# Designing a minibinder against CMRF35-like molecule 8

The target is CMRF35-like molecule 8, a receptor on the surface of immune cells; the sequence used here comes from Laurasiatheria and may be one domain of it. The binder is a 67-residue minibinder made of three helices. Nothing here has been measured in a lab: the structures are computed, and each effect is called from how a structure prediction model scores the interface.

Target sequence: MTQQDRASWLPSALALLLLWAPGSWSLSGPRTVTGTVGGSLSVQCQYEEEFTGHVKYWYSDLHKKIVETTKSKREVRRGRVSIRDDPANLTFTVTLDSLTEEDDGTYMCGIDKWGPDPTFQVKVSVFP

Starting design: SEEERERREQERLERHARTFEEIAERPRPEAAEALRALLEEMRAQEMNPAERFLVFRVEKQLEKAEQ

Backbone model:
């Protein structure tokens, strides 16, 4: 069994991350995801524990709020798009099925709260 | 020029975003009237995609303030 050489730098990296990520790191995910026409893609966004009970949503300028969770339903589908919240892992996942070129665009994952929402921009690229 | 237009649009977005953040510090009963006024002001002009996303977020806040 090979021990990895991570122990010497890991504490420093963790300390730096803990020191300067308050509030501004409420919601994160991939900056860009790619897929092919006819295929599927998924976008996983990570959130902080305080948001486990909040509604999560997927948005674009063209379609506005495409899909969102509810307080009672952690998995919701609207057409080719579904959203699933996984509070045990502090993530939610949006899946786009049967991709077309029209799905290419800029989207937001977001969390609905009082005050300005945590959001994260995701560029979706679809290739023939 | 296009650079001047983009600068004016960015400044407008930032002004409205700051106004939204200030309103969110108010108690919920007082926030609703201010949110409606902000929406009316924003909707009175053509909006770019970033401004439309701000409107979406302001609308969600208004729904909560009115519950």
């Amino acid at each position: 069994m090979t021990q990895q050489d991570r122990a010497s730098w890991l504490p420093s990296a963790l300390a730096l991350l803990l020191l300067w990520a308050p509030g501004s790191w409420s919601l994160s995910g991939p900056r860009t995801v790619t897929g092919t026409v006819g295929g599927s893609l998924s976008v996983q966004c990570q959130y902080e524990e305080e948001f486990t009970g909040h509604v999560k949503y997927w948005y674009s300028d063209l379609h506005k709020k495409i899909v969102e969770t509810t307080k009672s339903k952690r998995e919701v589908r609207r057409g080719r798009v579904s959203i699933r919240d996984d509070p045990a892992n502090l993530t939610f996942t949006v899946t786009l099925d049967s991709l077309t070129e029209e799905d290419d665009g800029t989207y937001m994952c977001g969390i609905d709260k009082w005050g300005p929402d945590p959001t994260f921009q995701v560029k979706v690229s679809v290739f023939p | 020029s296009e650079e001047e237009r983009e600068r004016r649009e960015q400044e407008r977005l930032e002004r409205h975003a700051r106004t939204f953040e200030e309103i969110a510090e108010r108690p919920r009963p007082e926030a609703a009237e201010a949110l409606r006024a902000l929406l009316e002001e924003m909707r009175a002009q053509e909006m770019n995609p970033a401004e439309r996303f701000l409107v979406f977020r302001v609308e969600k806040q208004l729904e909560k303030a009115e519950q």

## How the starting design sits

In the predicted complex, helix 3 of the binder does most of the work. Its Phe53 packs against the target's Tyr59, Met108 and Thr119, and its Phe56 against the target's Tyr57, Tyr59 and Lys65. Around them lie charged pairs: binder Arg52 with target Asp61, binder Lys60 with target Glu68 and Asp112, and binder Lys64 with target Asp112.

The target's Trp114 is the other landmark. Binder residues Arg28 and Ala31 on helix 2, and Gln61, Lys64 and Ala65 on helix 3, all pack on it, while the backbone of Ala24 on helix 1 hydrogen-bonds to it. Nearby, binder Phe20 rests on the target's Pro116.

## Helix 3 near Asp61 and Tyr59

What happens when a charged residue on helix 3 becomes an aromatic one, in the mutant p.Arg52Tyr?

Prediction: the substitution is expected to hurt, and the starting design remains the best. Arg52 forms a salt bridge with the target's Asp61, although it also sits near the like-charged Lys64 of the target. Tyrosine has no positive charge to offer Asp61, which may be the cost. The mutant's own placement is too uncertain to compare contacts.

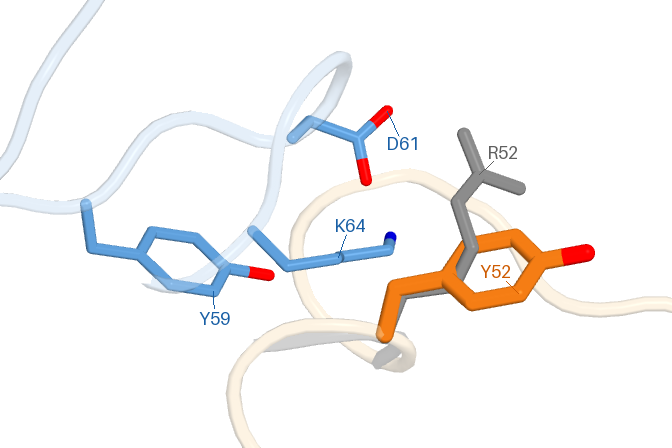
p.Arg52Tyr, with the old side chain in gray, the new one in orange and the target's Tyr59, Asp61 and Lys64 in blue. Dashes in these pictures mark polar contacts in a single prediction; only those that persist from model to model count as bonds in the text.

Can two positions on different helices change together, p.Glu21Leu on helix 1 and p.Phe53Met on helix 3?

Prediction: the pair is expected to hurt badly, so it is not kept. Before the change, Glu21 only grazes the target's Pro116, whereas Phe53 packs on the target's Tyr59, Met108 and Thr119. Methionine is greasy but not aromatic, which may suit this patch less well. No reliable placement emerges for the mutant, and the two effects can't be separated.

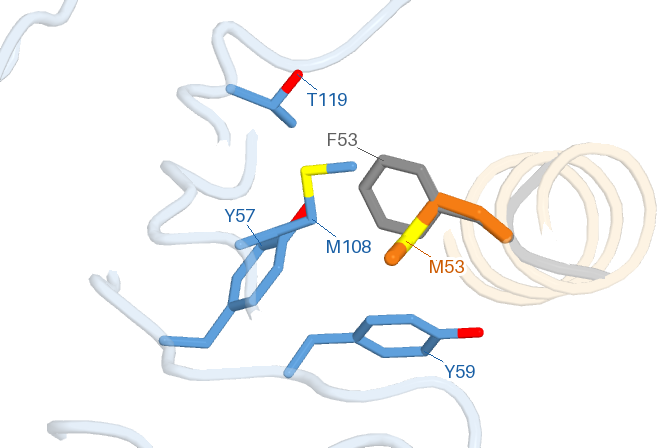
p.Phe53Met beside the target's Tyr57, Tyr59, Met108 and Thr119.

## Helix 3 between Trp114 and Tyr57

What does a negative charge do further along helix 3, in p.Gln61Asp?

Prediction: the effect is strongly positive, and this mutant becomes the best design so far. Asp61 still packs on the target's Trp114 and its side chain still hydrogen-bonds to the backbone of target Gly115, but it now lies near the target's Asp112, a like charge. The benefit may therefore come from the neighbors. The whole pose shifts: binder Arg57 gains a salt bridge with target Asp112 and a hydrogen bond to the backbone of target Lys113, while binder Lys60 lets go of Tyr57 and Asp112.

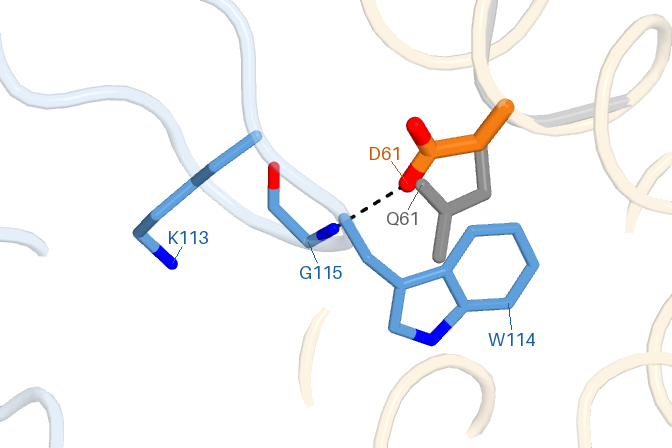
p.Gln61Asp beside the target's Lys113, Trp114 and Gly115.

Starting from that design, what do a larger aromatic and a neutral side chain do together, in p.Phe56Trp and p.Asp61Asn?

Prediction: the pair is expected to help, and both substitutions are carried forward. Trp56 keeps the packing on the target's Tyr57 and Tyr59 and exchanges Lys65 for Ile66. Asn61 keeps its contacts with the target's Trp114 and Gly115 while removing the like charge near Asp112, a plausible gain. How much each substitution contributes is unknown.

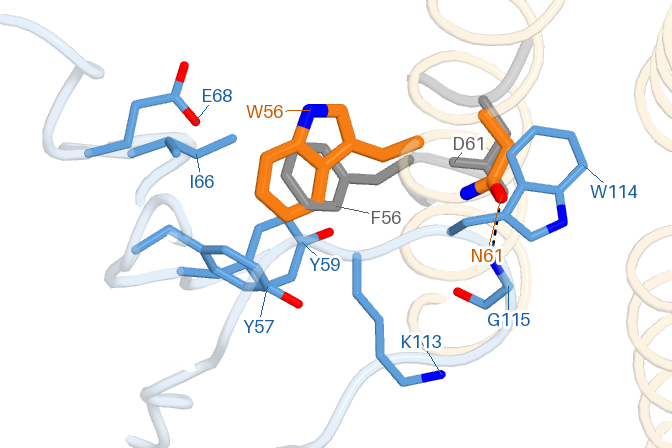
p.Phe56Trp and p.Asp61Asn beside the target's Tyr57, Tyr59, Ile66, Glu68, Lys113, Trp114 and Gly115.

## Pro116 and the charged face of helix 3

Do more aromatics help on the first two helices, with p.Phe20Trp on helix 1 and p.Arg28Tyr on helix 2?

Prediction: the pair is expected to hurt, and the best design so far stands. The contacts don't explain why. Trp20 still packs on the target's Gly115 and Pro116, Tyr28 still packs on Trp114, and binder Arg57 and Asn61 even pick up new contacts.

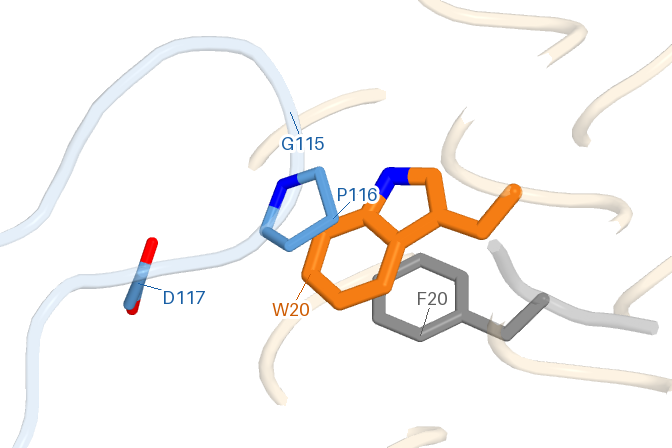
p.Phe20Trp beside the target's Gly115, Pro116 and Asp117.

Does reversing a charge on helix 3 matter, in p.Glu63Arg?

Prediction: the substitution looks harmless, but it brings no gain and is not kept. Neither Glu63 nor Arg63 has a steady contact with the target, so the new charge probably has little to act on directly. Nearby charges do rearrange: binder Lys60 now pairs with the target's Asp112 and Asp117, while binder Arg57 loses its salt bridge with Asp112.

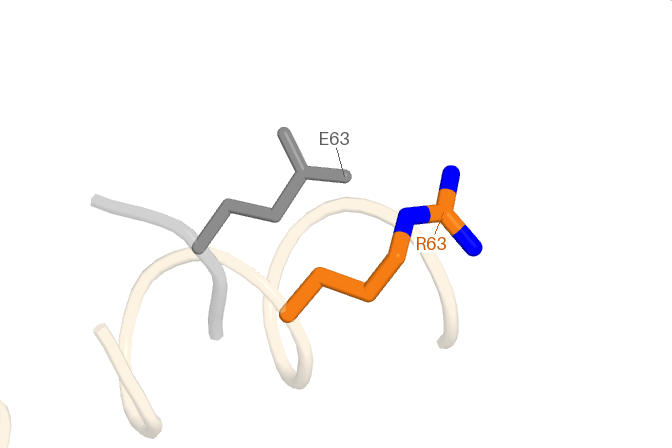
p.Glu63Arg, with no target residue close enough to be drawn.

What if a lysine on the same helix loses its charge, in p.Lys60Asn?

Prediction: this too is expected to be harmless, with no gain to carry forward. In the current pose Lys60 only skims the target's Glu68 and Asp112, and Asn60 still brushes Asp112. With so slight a contact, there is probably little to lose.

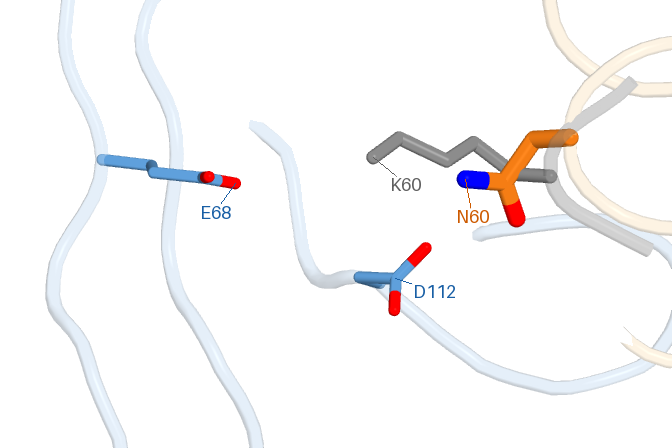
p.Lys60Asn beside the target's Glu68 and Asp112.

## Phe53, Arg28 and Arg52

Can leucine stand in for phenylalanine at two places, p.Phe20Leu on helix 1 and p.Phe53Leu on helix 3?

Prediction: the double mutant is expected to be very harmful, and the best design so far is unchanged. Leu20 keeps its packing on the target's Gly115 and Pro116. Leu53 still reaches Tyr59 and Met108 but loses Thr119. Leucine is smaller and not aromatic, so poorer filling at position 53 may contribute, though the pair leaves the blame shared.

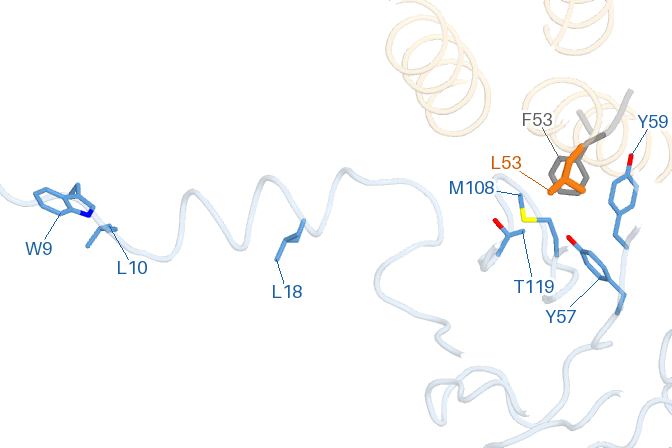
p.Phe53Leu beside the target's Trp9, Leu10, Leu18, Tyr57, Tyr59, Met108 and Thr119.

What does proline do near the start of helix 2, in p.Arg28Pro?

Prediction: the substitution is expected to be harmless, and the best design keeps its arginine. Pro28 packs on the target's Trp114 just as Arg28 does. This suggests that the positive charge matters little here.

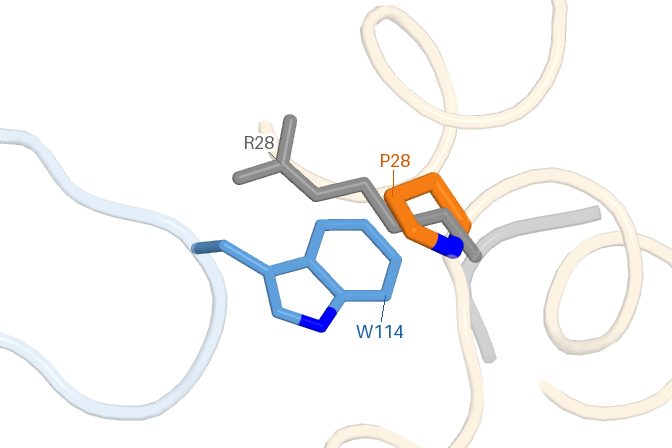
p.Arg28Pro beside the target's Trp114.

How do neighboring changes on helix 3 fare together, p.Arg52His and p.Phe53Leu?

Prediction: the effect is negative, and neither substitution is kept. His52 gives up the salt bridge with the target's Asp61 and packs on Lys64 instead. Leu53 loses Thr119 but gains Leu17. Histidine is mostly uncharged at neutral pH, so the lost charge pairing may be part of the cost; the share due to Leu53 is unknown.

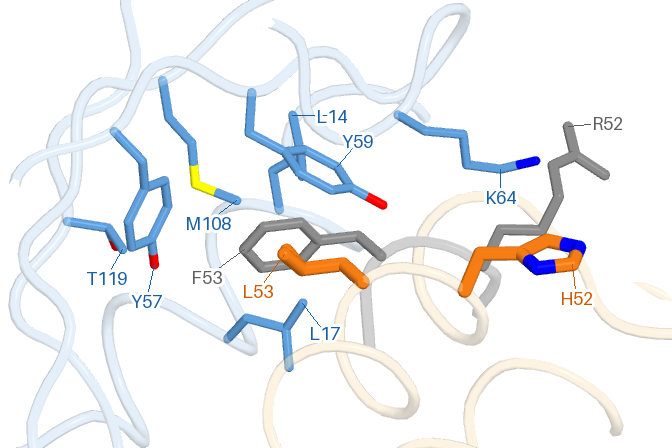
p.Arg52His and p.Phe53Leu beside the target's Leu14, Leu17, Tyr57, Tyr59, Lys64, Met108 and Thr119.

## Helices 1 and 2 around Trp114 and Ser12

Is the small side chain on helix 1 needed, or will p.Ala24Gly do?

Prediction: the mutant is expected to be about as good, so the best design doesn't change. Gly24 loses the packing on the target's Trp114 but keeps the hydrogen bond from its backbone. Only a methyl group is gone, which may be why so little changes.

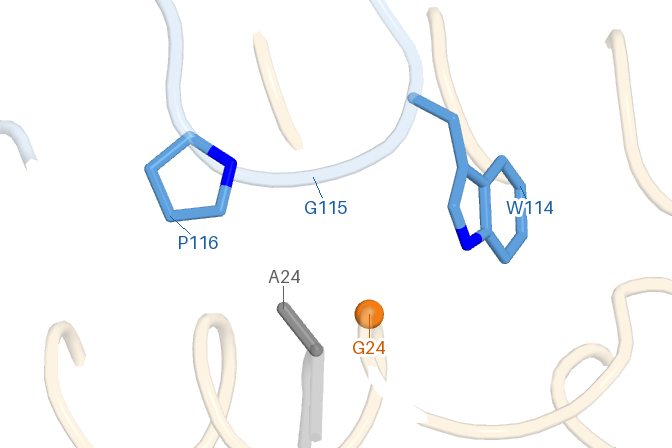
p.Ala24Gly beside the target's Trp114, Gly115 and Pro116.

What follows from p.Leu13Glu on helix 1 combined with p.Ala65Gly on helix 3?

Prediction: the pair is expected to be very harmful, and it is dropped. Leu13 only grazes the target's Ser12, while Ala65 packs on Trp114. Swapping a greasy residue for a charged one at position 13 is the more drastic change and may weigh more, but the mutant has no dependable placement and the effects can't be split.

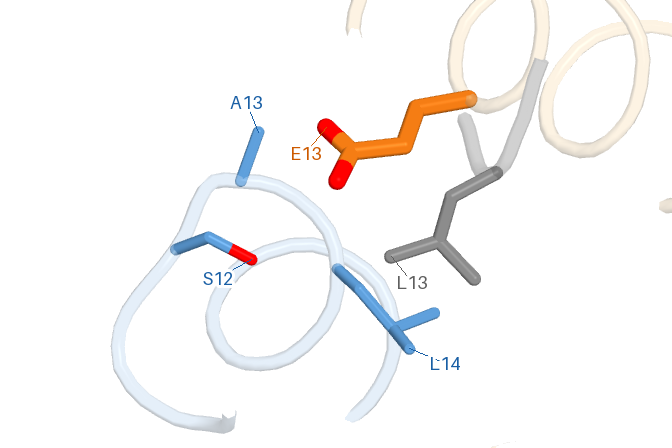
p.Leu13Glu beside the target's Ser12, Ala13 and Leu14.

Could a polar ring serve on helix 2, in p.Leu35His?

Prediction: the substitution is expected to hurt, and leucine stays. The contacts would suggest otherwise: Leu35 hardly meets the target's Trp114, whereas His35 packs on it, and binder Lys64 gains a hydrogen bond to the backbone of target Lys113. The cause lies outside what these contacts show.

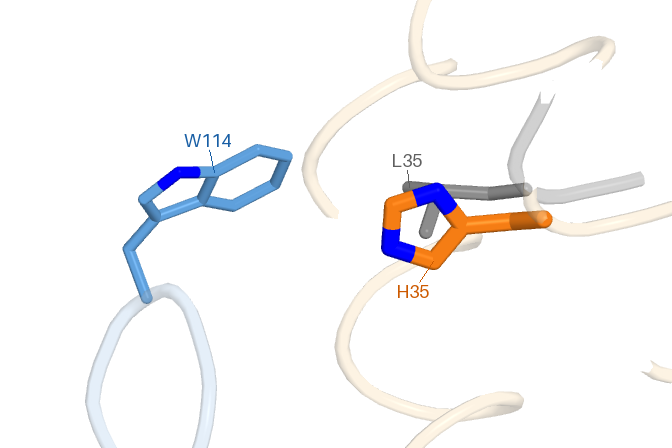
p.Leu35His beside the target's Trp114.

## The loop before helix 2, and helices 1 and 3 again

What happens with p.Arg26Met in the loop and p.Asn61Gln on helix 3?

Prediction: the pair is expected to hurt, so Arg26 and Asn61 remain. Met26 loses a faint touch on the target's Trp114. Gln61 keeps both of Asn61's contacts, with Trp114 and the backbone of Gly115. The contacts give no clear reason, and neither substitution can be singled out.

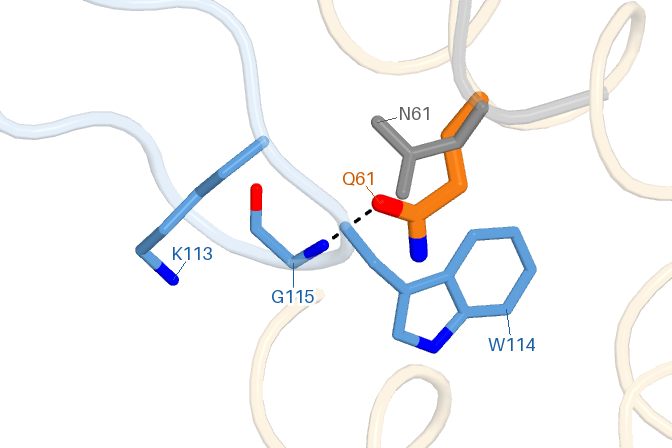
p.Asn61Gln beside the target's Lys113, Trp114 and Gly115.

Does a smaller greasy residue work on helix 1, in p.Leu13Val?

Prediction: the substitution is expected to be harmless, without improving on the best design so far. Val13 loses the light touch on the target's Ser12, and the pose shifts. Valine is still greasy, which may be enough at this position.

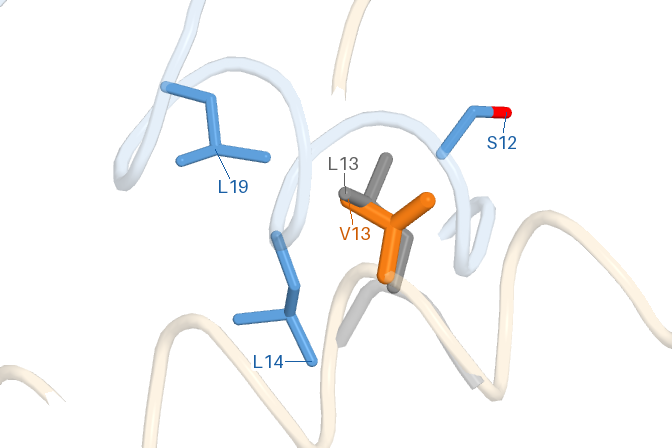
p.Leu13Val beside the target's Ser12, Leu14 and Leu19.

Can two positively charged residues become tyrosines, p.Arg28Tyr on helix 2 and p.Lys60Tyr on helix 3?

Prediction: the pair is expected to hurt, and it is not carried forward. The pose shifts, and Tyr28 loses the target's Trp114 while Tyr60 packs on Asp112. Binder Lys64 also loses its salt bridge with Asp112, a plausible part of the cost. Neither tyrosine can be blamed alone.

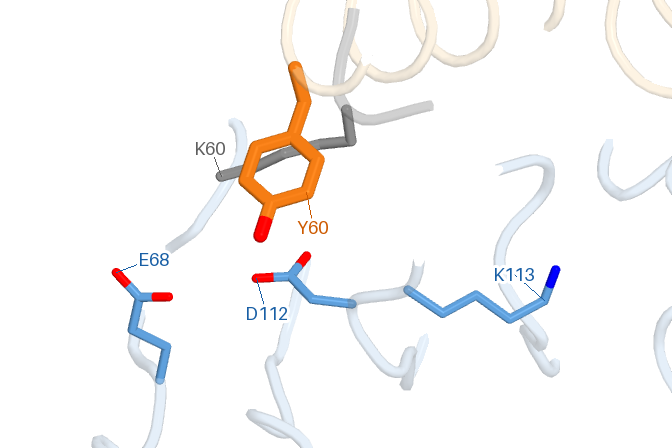
p.Lys60Tyr beside the target's Glu68, Asp112 and Lys113.

## The final design

The overall best is the mutant that combines p.Phe56Trp with asparagine in place of the original Gln61. It is predicted to be far better than the starting design.

Final design: SEEERERREQERLERHARTFEEIAERPRPEAAEALRALLEEMRAQEMNPAERFLVWRVEKNLEKAEQ

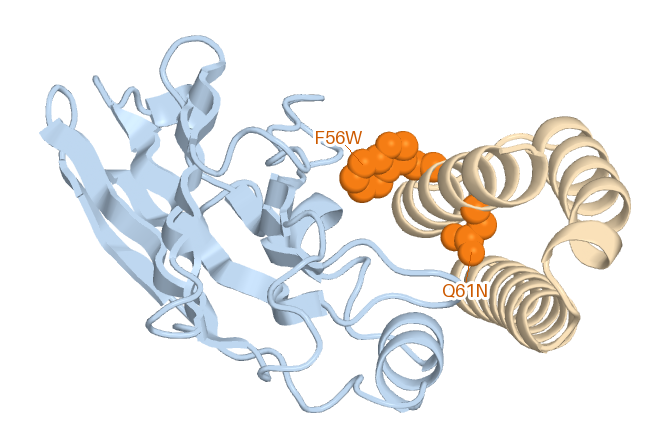
The whole final complex, with the target in pale blue, the binder in pale orange and the side chains that differ from the start as orange spheres.

## What this target wants from a binder

The predictions favor a broad aromatic side chain at binder position 56, facing the target's Tyr57 and Tyr59, with tryptophan ahead of phenylalanine, though that step came together with a change at 61. They also favor keeping Phe53 against Tyr59, Met108 and Thr119. Every mutant that replaces it with leucine or methionine does worse, but always alongside a second substitution.

Position 52 calls for a positive charge to meet the target's Asp61; tyrosine alone is expected to hurt. Arg57 and Lys64 are well placed to answer Asp112, although neither was changed directly. At position 61, a short polar side chain that reaches Gly115 looks best. Aspartate beats the original glutamine, and asparagine arrives with a further gain, but only paired with Trp56.

Around Trp114, the demands are looser. Proline at 28 and glycine at 24 are both tolerated. Position 13 accepts valine, while glutamate there, paired with a change at 65, does badly. Lys60 and Glu63 also leave some freedom.

The things to avoid are losing the charge at 52, placing histidine at 35 and trimming Phe53. New contacts alone are no guarantee either: several mutants gain them and are still expected to be worse.